# Nanobody variants against an anti-sigma factor antagonist

The target is an anti-sigma factor antagonist from Cyanobacteriota.

Target sequence: MSKKITIVEPQGVLDGLTTNELRQQIIDILQGPVDVILVDLNKITFMNSSGIGAFVAILKLVRAGEKELYLCSLTEQVQMILELTKMDRVFTIFATRDDFNAAILESSPS

Starting nanobody, numbered sequentially along the chain rather than by an antibody scheme: QVQLQESGGGLVQPGGSLRLSCAASGFTLGDYRMSWVRQAPGEGREWVSDIIGFGDFTFYADSVKGRFTIARDNVKNTLYLLMDSLKSDDTAVYYCARPRPSSRRGSTTNYYHWGQGTQVTVSS

Predicted starting complex, target first:
């Protein structure tokens, strides 16, 4: 009885347009058998305020489906914009994908 | 203004127990990843434990796993470290700290805030 995890790893920039593309990808994922979605942000070098708003909409969408959303591997600019806008308290964020993987193993005993 | 105030340290015999507290003001402690970090005399800082989310996810250094428990009380805005089976090697100043989200597990760099520390001494 293990949780079904899907990992998405967007690249480049997250603005309103590109984050809406990610939102559509997540809508498609939510049609399948998923329990937990991890967004690995290690390849995102920039996020603007429109991207943050769209990302919060993604979180609401995932929670409406009674699923879990987590982030990991924030780059410096992304971390800074989340801190400045105080949106870092909205998300549960792991430092690395390895930390997320370790947490899932510890929270899912056989 | 963010402040972290540790308490609960003291002198204890090997095998004993202590509960450390860290009262936070100026931010909601439960919204953020929080850490305990210790520094033995003449040593560098050593990461001890992290708590992420509403306490759903915890991590421990190998040296304390199974003996220490990190917890928090969001009503009191307070972080705890419950220390059991204490050893002389646990003697250190213990700091409550708030890391940046990008700070690697086990890292003692990339932290926003540190408390003043509380001394734990384990000796017979």
């Amino acid at each position: 009885m293990s949780k079904k995890i899907t990992i998405v790893e967007p690249q480049g920039v997250l603005d309103g347009l590109t984050t809406n593309e990610l939102r559509q990808q997540i809508i498609d994922i939510l049609q399948g058998p998923v329990d937990v979605i991890l967004v690995d942000l290690n390849k995102i070098t920039f996020m603007n305020s429109s991207g943050i708003g769209a990302f919060v909409a993604i979180l609401k969408l995932v929670r409406a489906g009674e699923k879990e959303l987590y982030l990991c591997s924030l780059t410096e600019q992304v971390q800074m914009i989340l801190e400045l806008t105080k949106m870092d308290r909205v998300f549960t964020i792991f430092a690395t994908r390895d930390d997320f993987n370790a947490a899932i193993l510890e929270s899912s005993p056989s | 203004q963010v402040q972290l105030q540790e308490s609960g340290g003291g002198l204890v015999q090997p095998g004993g127990s202590l509960r450390l507290s860290c009262a936070a003001s100026g931010f909601t402690l439960g919204d953020y990843r929080m850490s305990w970090v210790r520094q033995a005399p003449g040593e560098g800082r050593e990461w001890v434990s992290d708590i992420i989310g509403f306490g759903d996810f915890t991590f421990y250094a190998d040296s304390v796993k199974g003996r220490f428990t990190i917890a928090r009380d969001n009503v009191k805005n307070t972080l705890y470290l419950l220390m059991d089976s204490l050893k002389s090697d646990d003697t250190a100043v213990y700091y409550c700290a708030r890391p940046r989200p990008s700070s690697r597990r086990g890292s003692t760099t990339n932290y926003y805030h540190w408390g003043q520390g509380t001394q734990v001494t384990v000796s017979s």

Every structure and outcome here is a computed prediction, and none has been measured.

## CDR3, CDR2 and the target's helices

What does R100Q/P101Y, at neighboring positions in the binder's CDR3 loop, do to the starting design?

Prediction: Computed binding goes down. Originally, R100 lies against Q79 and forms a salt bridge with E83 on a target helix, while P101 rests on the target's Q79 and I93. The variant removes the charge, adds a bulky ring and cannot be placed reliably on the target. Either mutation could be responsible, and the starting design stays.

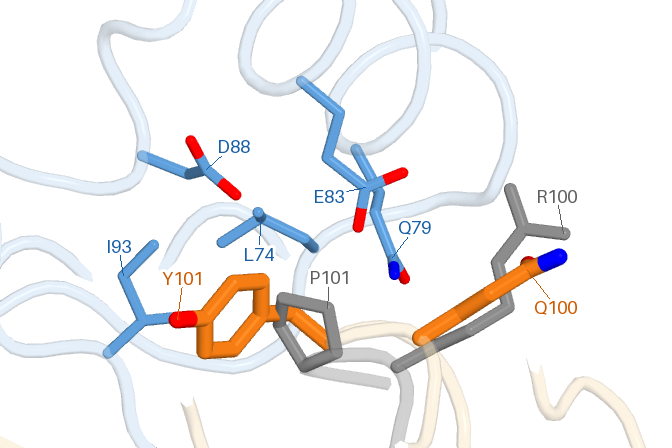
R100Q/P101Y is shown with old side chains in gray, new ones in orange and target residues, including Q79, E83 and I93, in blue. Only one of the repeated predictions is pictured each time, with dashes for its possible hydrogen bonds; the text follows the consensus of the predictions, so the two can differ.

How does the binder fare with F57W/P101G, which enlarges a CDR2 ring and puts glycine in CDR3?

Prediction: The predicted effect is strongly negative. F57 normally sits on a hydrophobic patch formed by the target's Y70, F94 and A103. Tryptophan may crowd that patch, and glycine may loosen the loop that proline braces, but no dependable pose emerges to test either idea.

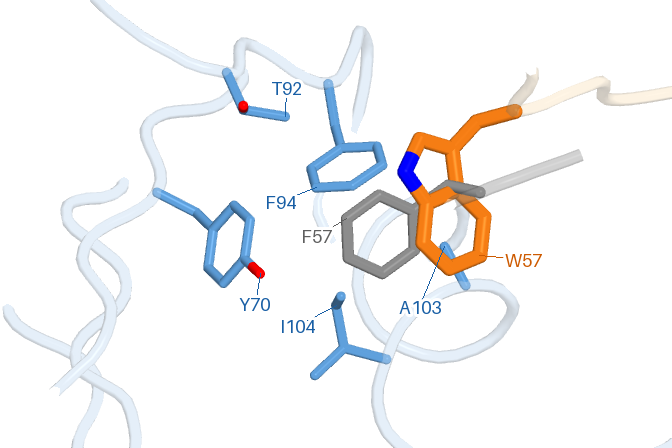
F57W appears with the target's Y70, F94, A103 and I104.

What follows from S103T/Y112L, both in CDR3?

Prediction: The pair is predicted to be beneficial, and the variant becomes the best design so far. T103 only grazes the target's A95, as serine does. Y112 leans on the target's E83 and hydrogen-bonds to it, whereas L112 has no lasting contact. The contacts do not explain the gain, and neither mutation can be credited alone.

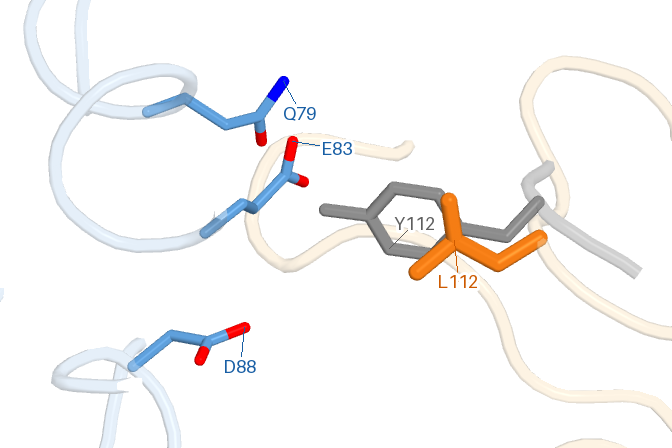
Y112L is drawn with the target's Q79, E83 and D88.

With those mutations carried forward, what does P101L do in CDR3?

Prediction: It is predicted to impair binding, so proline stays. Leucine keeps proline's contacts with the target's Q79 and I93, reaches its L74, E83 and D88, and adds a backbone hydrogen bond to Q79. Wider contact need not mean a better fit: a longer nonpolar side chain may crowd the site or shield acidic groups from water.

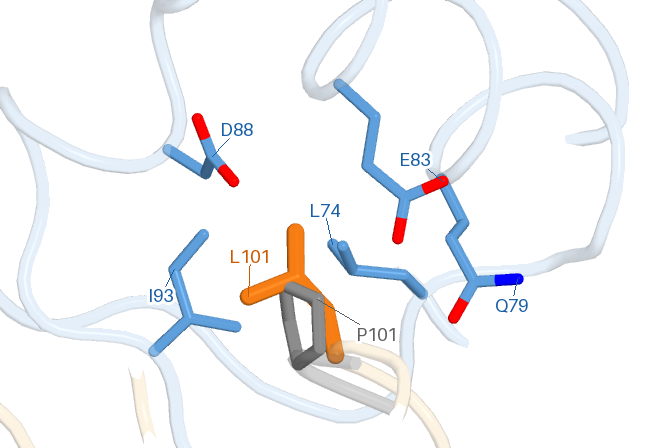
P101L is shown among the target's L74, Q79, E83, D88 and I93.

What happens when R33K/R105Y replaces arginines in CDR1 and CDR3?

Prediction: Computed binding falls sharply, and the variant is set aside. R33 only brushes the target's A95, but R105 lies against D99 on a target helix and forms a salt bridge with it. Lysine retains a positive charge and tyrosine does not, so losing that bridge is a plausible cause. The paired mutations and an uncertain new pose leave this unproven.

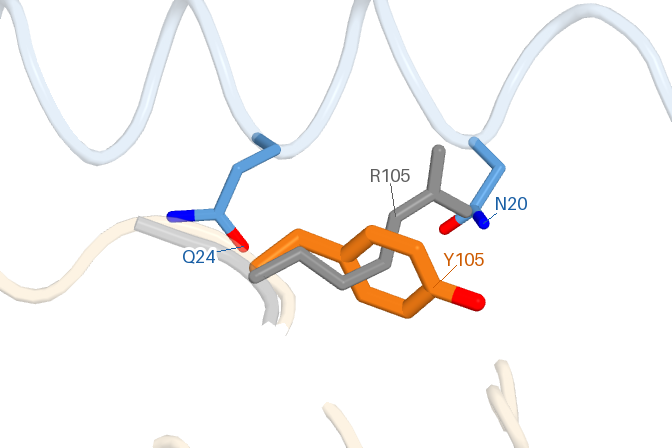
R105Y is shown with the target's N20 and Q24, with the old binder laid onto the new pose.

## CDR1, the other loops and the target's strands

How does the single CDR1 mutation Y32D compare with the best design so far?

Prediction: It is predicted to be strongly deleterious. Y32 rests against R89 in a target loop. Aspartate might seem a natural partner for arginine, yet the variant finds no convincing position on the target. The short side chain probably offers too little packing surface, and the target's neighboring D88 may repel it.

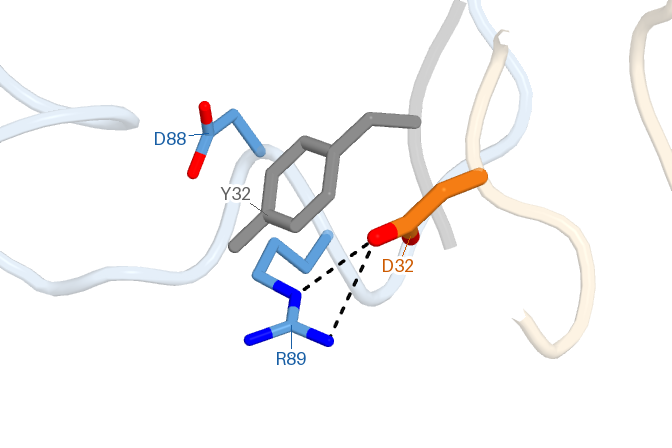
Y32D appears with the target's D88 and R89.

What comes of placing branched aliphatic residues in CDR2 and CDR3 with F59V/P101I?

Prediction: The predicted effect is large and negative, and neither mutation is kept. F59 covers the target helix around D99 and A103, while P101 meets the target's Q79 and I93. Valine may be too small to replace the ring, or isoleucine too large to replace proline. The new pose is too uncertain to tell.

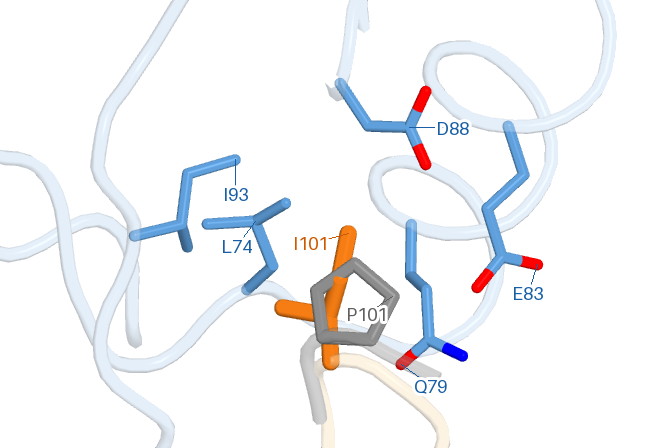
P101I is drawn with target residues including L74, Q79 and I93.

What if tyrosine enters both CDR2 and CDR3, as F57Y/S102Y?

Prediction: Computed binding drops steeply. In the best design so far, F57 contacts the target's Y70, F94, A103 and I104, and S102 hydrogen-bonds to the target's Q79, including through the backbone. The variant has no trustworthy pose. A hydroxyl may be costly to bury at position 57, and a ring may not fit at 102.

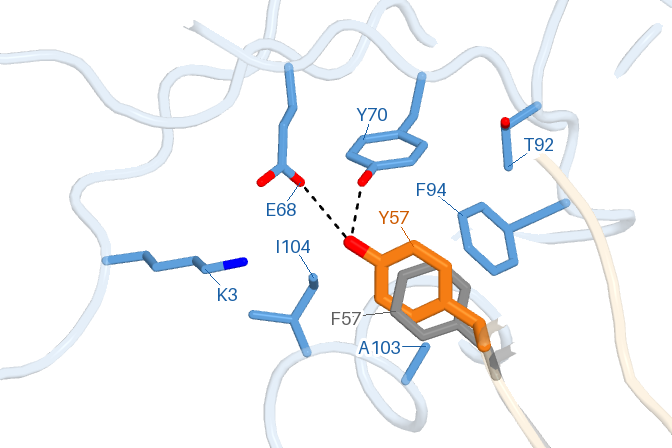
F57Y is shown with target residues including Y70, F94, A103 and I104.

How does F54P/S102T, in the same loops, turn out?

Prediction: It is predicted to improve binding, and both mutations are carried forward. F54 only skims the target's R89, V90 and T92, whereas P54 settles against T92 on a strand and makes a backbone hydrogen bond to it. T102 preserves serine's hydrogen bonds to the target's Q79 and adds packing against that residue and L74. A salt bridge from the binder's R100 to the target's E76 is lost. Proline may steady CDR2 and threonine's methyl group may fill a gap, but their contributions cannot be separated.

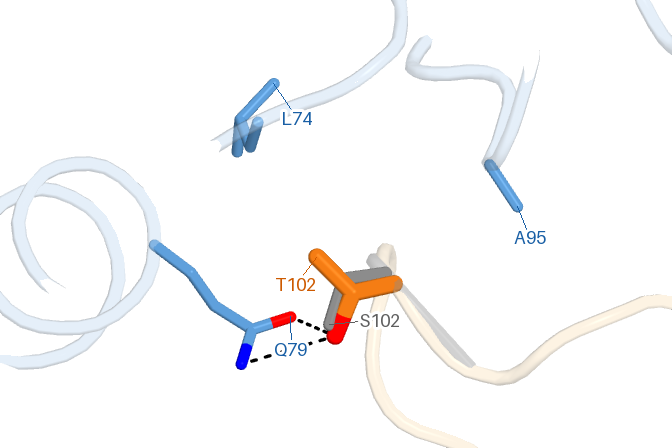
S102T appears with the target's L74, Q79 and A95.

## Around the target's D99 helix

What is the effect of R33I/F59H, in CDR1 and CDR2?

Prediction: The pair is predicted to impair binding severely. R33 has only a glancing contact with the target's A95, while F59 lies across the target's F94, D99 and A103. The smaller, more polar histidine may cover this surface poorly, though isoleucine could also disturb CDR1. The variant's own contacts cannot be assigned reliably.

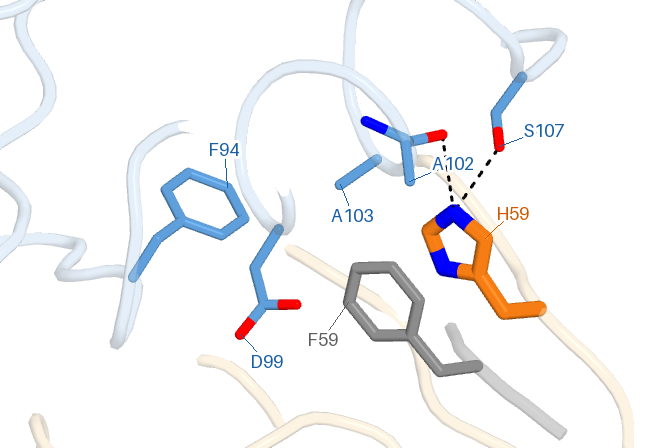
F59H is drawn with the target's F94, D99, A102 and A103.

And what of Y32M/F59W, with a flexible side chain in CDR1 and a larger ring in CDR2?

Prediction: This variant is predicted to be neutral and is not adopted. M32 still rests on the target's R89, and W59 keeps the target's F94 and A103 but leaves D99. The binder's I52 gains contact with the target's T92, and the binder's R98 forms a salt bridge with the target's D88 while nearing the like-charged R89. Meanwhile, the binder's D31 loses R89, P54 loses its hydrogen bond to T92, and F57 loses contact with T92. These shifts may roughly cancel.

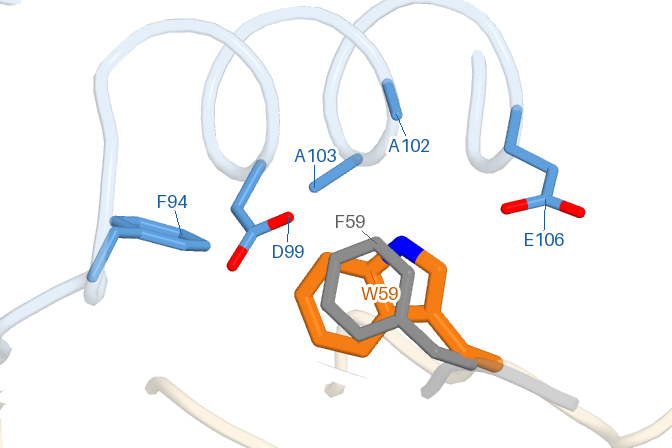
F59W is shown with target residues including F94, D99 and A103.

Where does G53L/R105V, in CDR2 and CDR3, leave the binder?

Prediction: The predicted effect is negative. Like glycine, L53 hardly meets the target's F91 and T92. V105 stays against the target's D99 and gains a backbone hydrogen bond, but the salt bridge disappears, as does contact between the binder's F59 and D99. The lost charge pairing may be the cost, although replacing glycine could also strain CDR2.

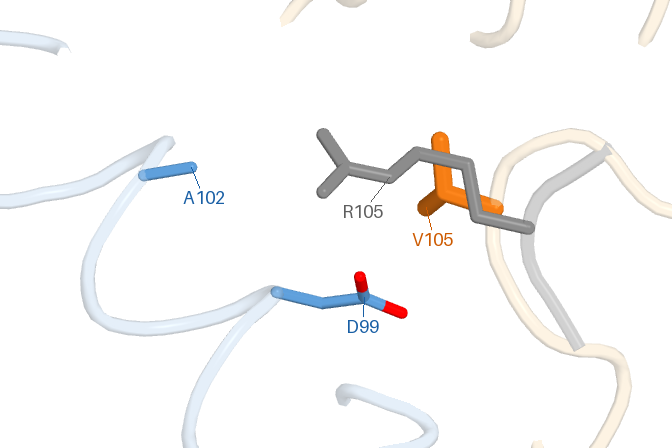
R105V appears with the target's D99 and A102.

## CDR1 and the target's R89 loop

What does Y32H/T103W, spanning CDR1 and CDR3, do?

Prediction: Computed binding goes far down. Y32 lies on the target's R89 and T103 scarcely reaches the target's A95, but the variant has no well-defined placement. Histidine may be a poorer partner for arginine, or tryptophan may be too bulky at the edge of the interface.

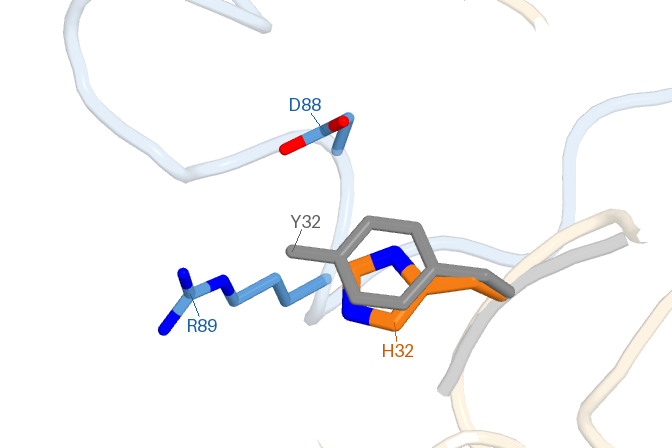
Y32H is drawn with the target's D88 and R89.

How does Y32F/R100A, trimming side chains in CDR1 and CDR3, compare?

Prediction: It is predicted to be highly deleterious. F32 keeps tyrosine's contact with the target's R89. A100, however, loses the salt bridge to the target's E83 and nearly all contact with Q79, and the binder's T102 loses its backbone hydrogen bond to Q79. This points toward position 100, without excluding a role for the tyrosine hydroxyl.

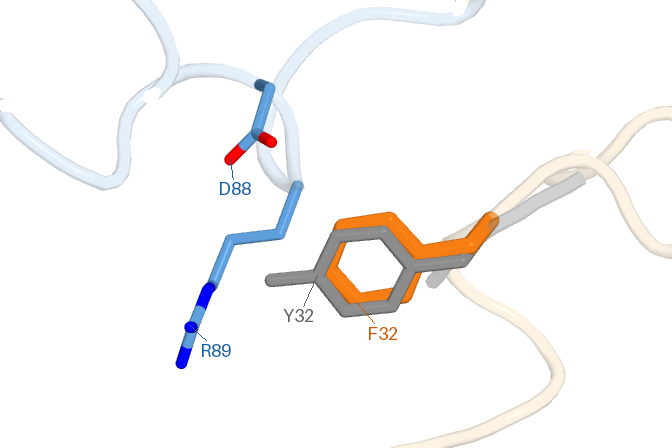
Y32F is shown with the target's D88 and R89.

What about enlarging the CDR1 ring with Y32W alone?

Prediction: The mutation is predicted to impair binding, so tyrosine remains. Tryptophan keeps the contact with the target's R89 and extends to D88. The larger ring may fit this charged loop less comfortably, though the contacts alone do not establish why.

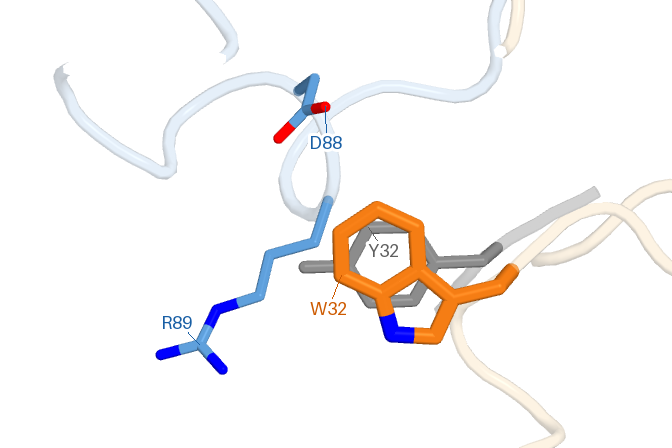
Y32W appears with the target's D88 and R89.

## CDR3 and the target's Q79 helix

What does R100Q do in CDR3 without a partner mutation?

Prediction: Computed binding is essentially unchanged, and arginine is retained. Glutamine gives up the salt bridge to the target's E83 but stays against Q79 and hydrogen-bonds to it. The charge therefore seems dispensable if a polar side chain still engages this helix. That also casts suspicion on tyrosine in R100Q/P101Y, although that variant has a different background.

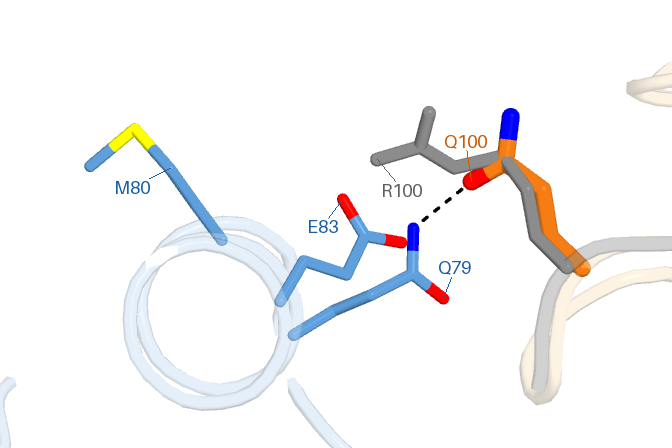
R100Q is drawn with the target's Q79, M80 and E83.

How does the binder respond to P101V, at the adjacent CDR3 position?

Prediction: The predicted effect is positive, and valine is kept. Proline contacts the target's Q79 and I93, whereas valine rests only on I93. The binder's T102 also loses its backbone hydrogen bond to Q79, so the contacts offer no obvious explanation. A compact nonpolar side chain may suit I93 without reaching the acidic residues that leucine meets.

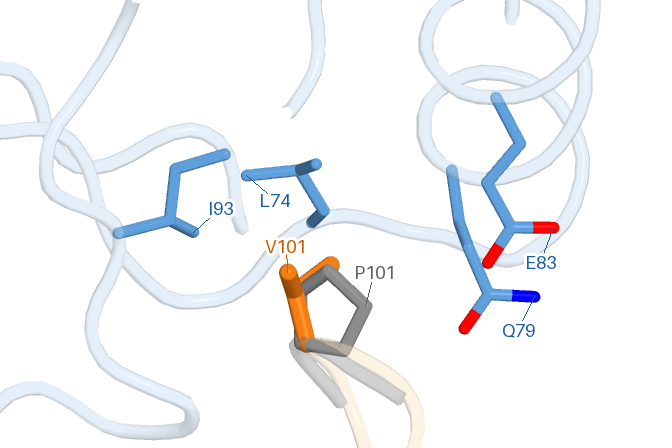
P101V is shown with the target's L74, Q79, E83 and I93.

## The interface as a whole

The best design overall carries F54P/P101V/S102T/S103T/Y112L. Its predicted binding is far better than that of the starting design, and its interface is modelled with moderate confidence.

Final sequence: QVQLQESGGGLVQPGGSLRLSCAASGFTLGDYRMSWVRQAPGEGREWVSDIIGPGDFTFYADSVKGRFTIARDNVKNTLYLLMDSLKSDDTAVYYCARPRVTTRRGSTTNYLHWGQGTQVTVSS

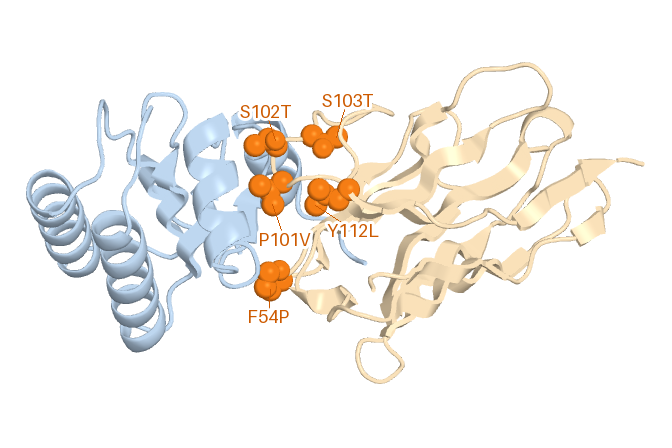
The whole final complex is shown with the target in pale blue, the binder in pale orange and side chains that differ from the start as orange spheres.

In CDR2, the predictions favor nonpolar cover for the target's Y70, F94, A103 and I104, supplied by the binder's I52, F57 and F59. Tryptophan at 59 is tolerated alongside Y32M. Proline at 54, favored together with T102, brings packing and a backbone hydrogen bond to the target's T92.

In CDR3, they favor arginine or glutamine at 100 against the target's Q79, valine at 101 against its I93, and a small hydroxyl-bearing residue at 102 beside its L74 and Q79. The binder's R104 rests on the target's T96, and a positive charge at 105 appears to suit the target's D99. T103 and L112 are favored as a pair despite making little contact. In CDR1, D31 and Y32 lie against the target's R89, and no replacement tried improves on tyrosine.

The predictions argue most directly against aspartate or tryptophan at binder position 32 and leucine at 101. Paired mutations suggest, less firmly, avoiding replacements for F57, small or polar residues at 59, alanine at 100, large rings at 101 to 103 and loss of the charge at 105. Across this surface, they favor side chains matched to each site in size and polarity over those that simply touch more of the target.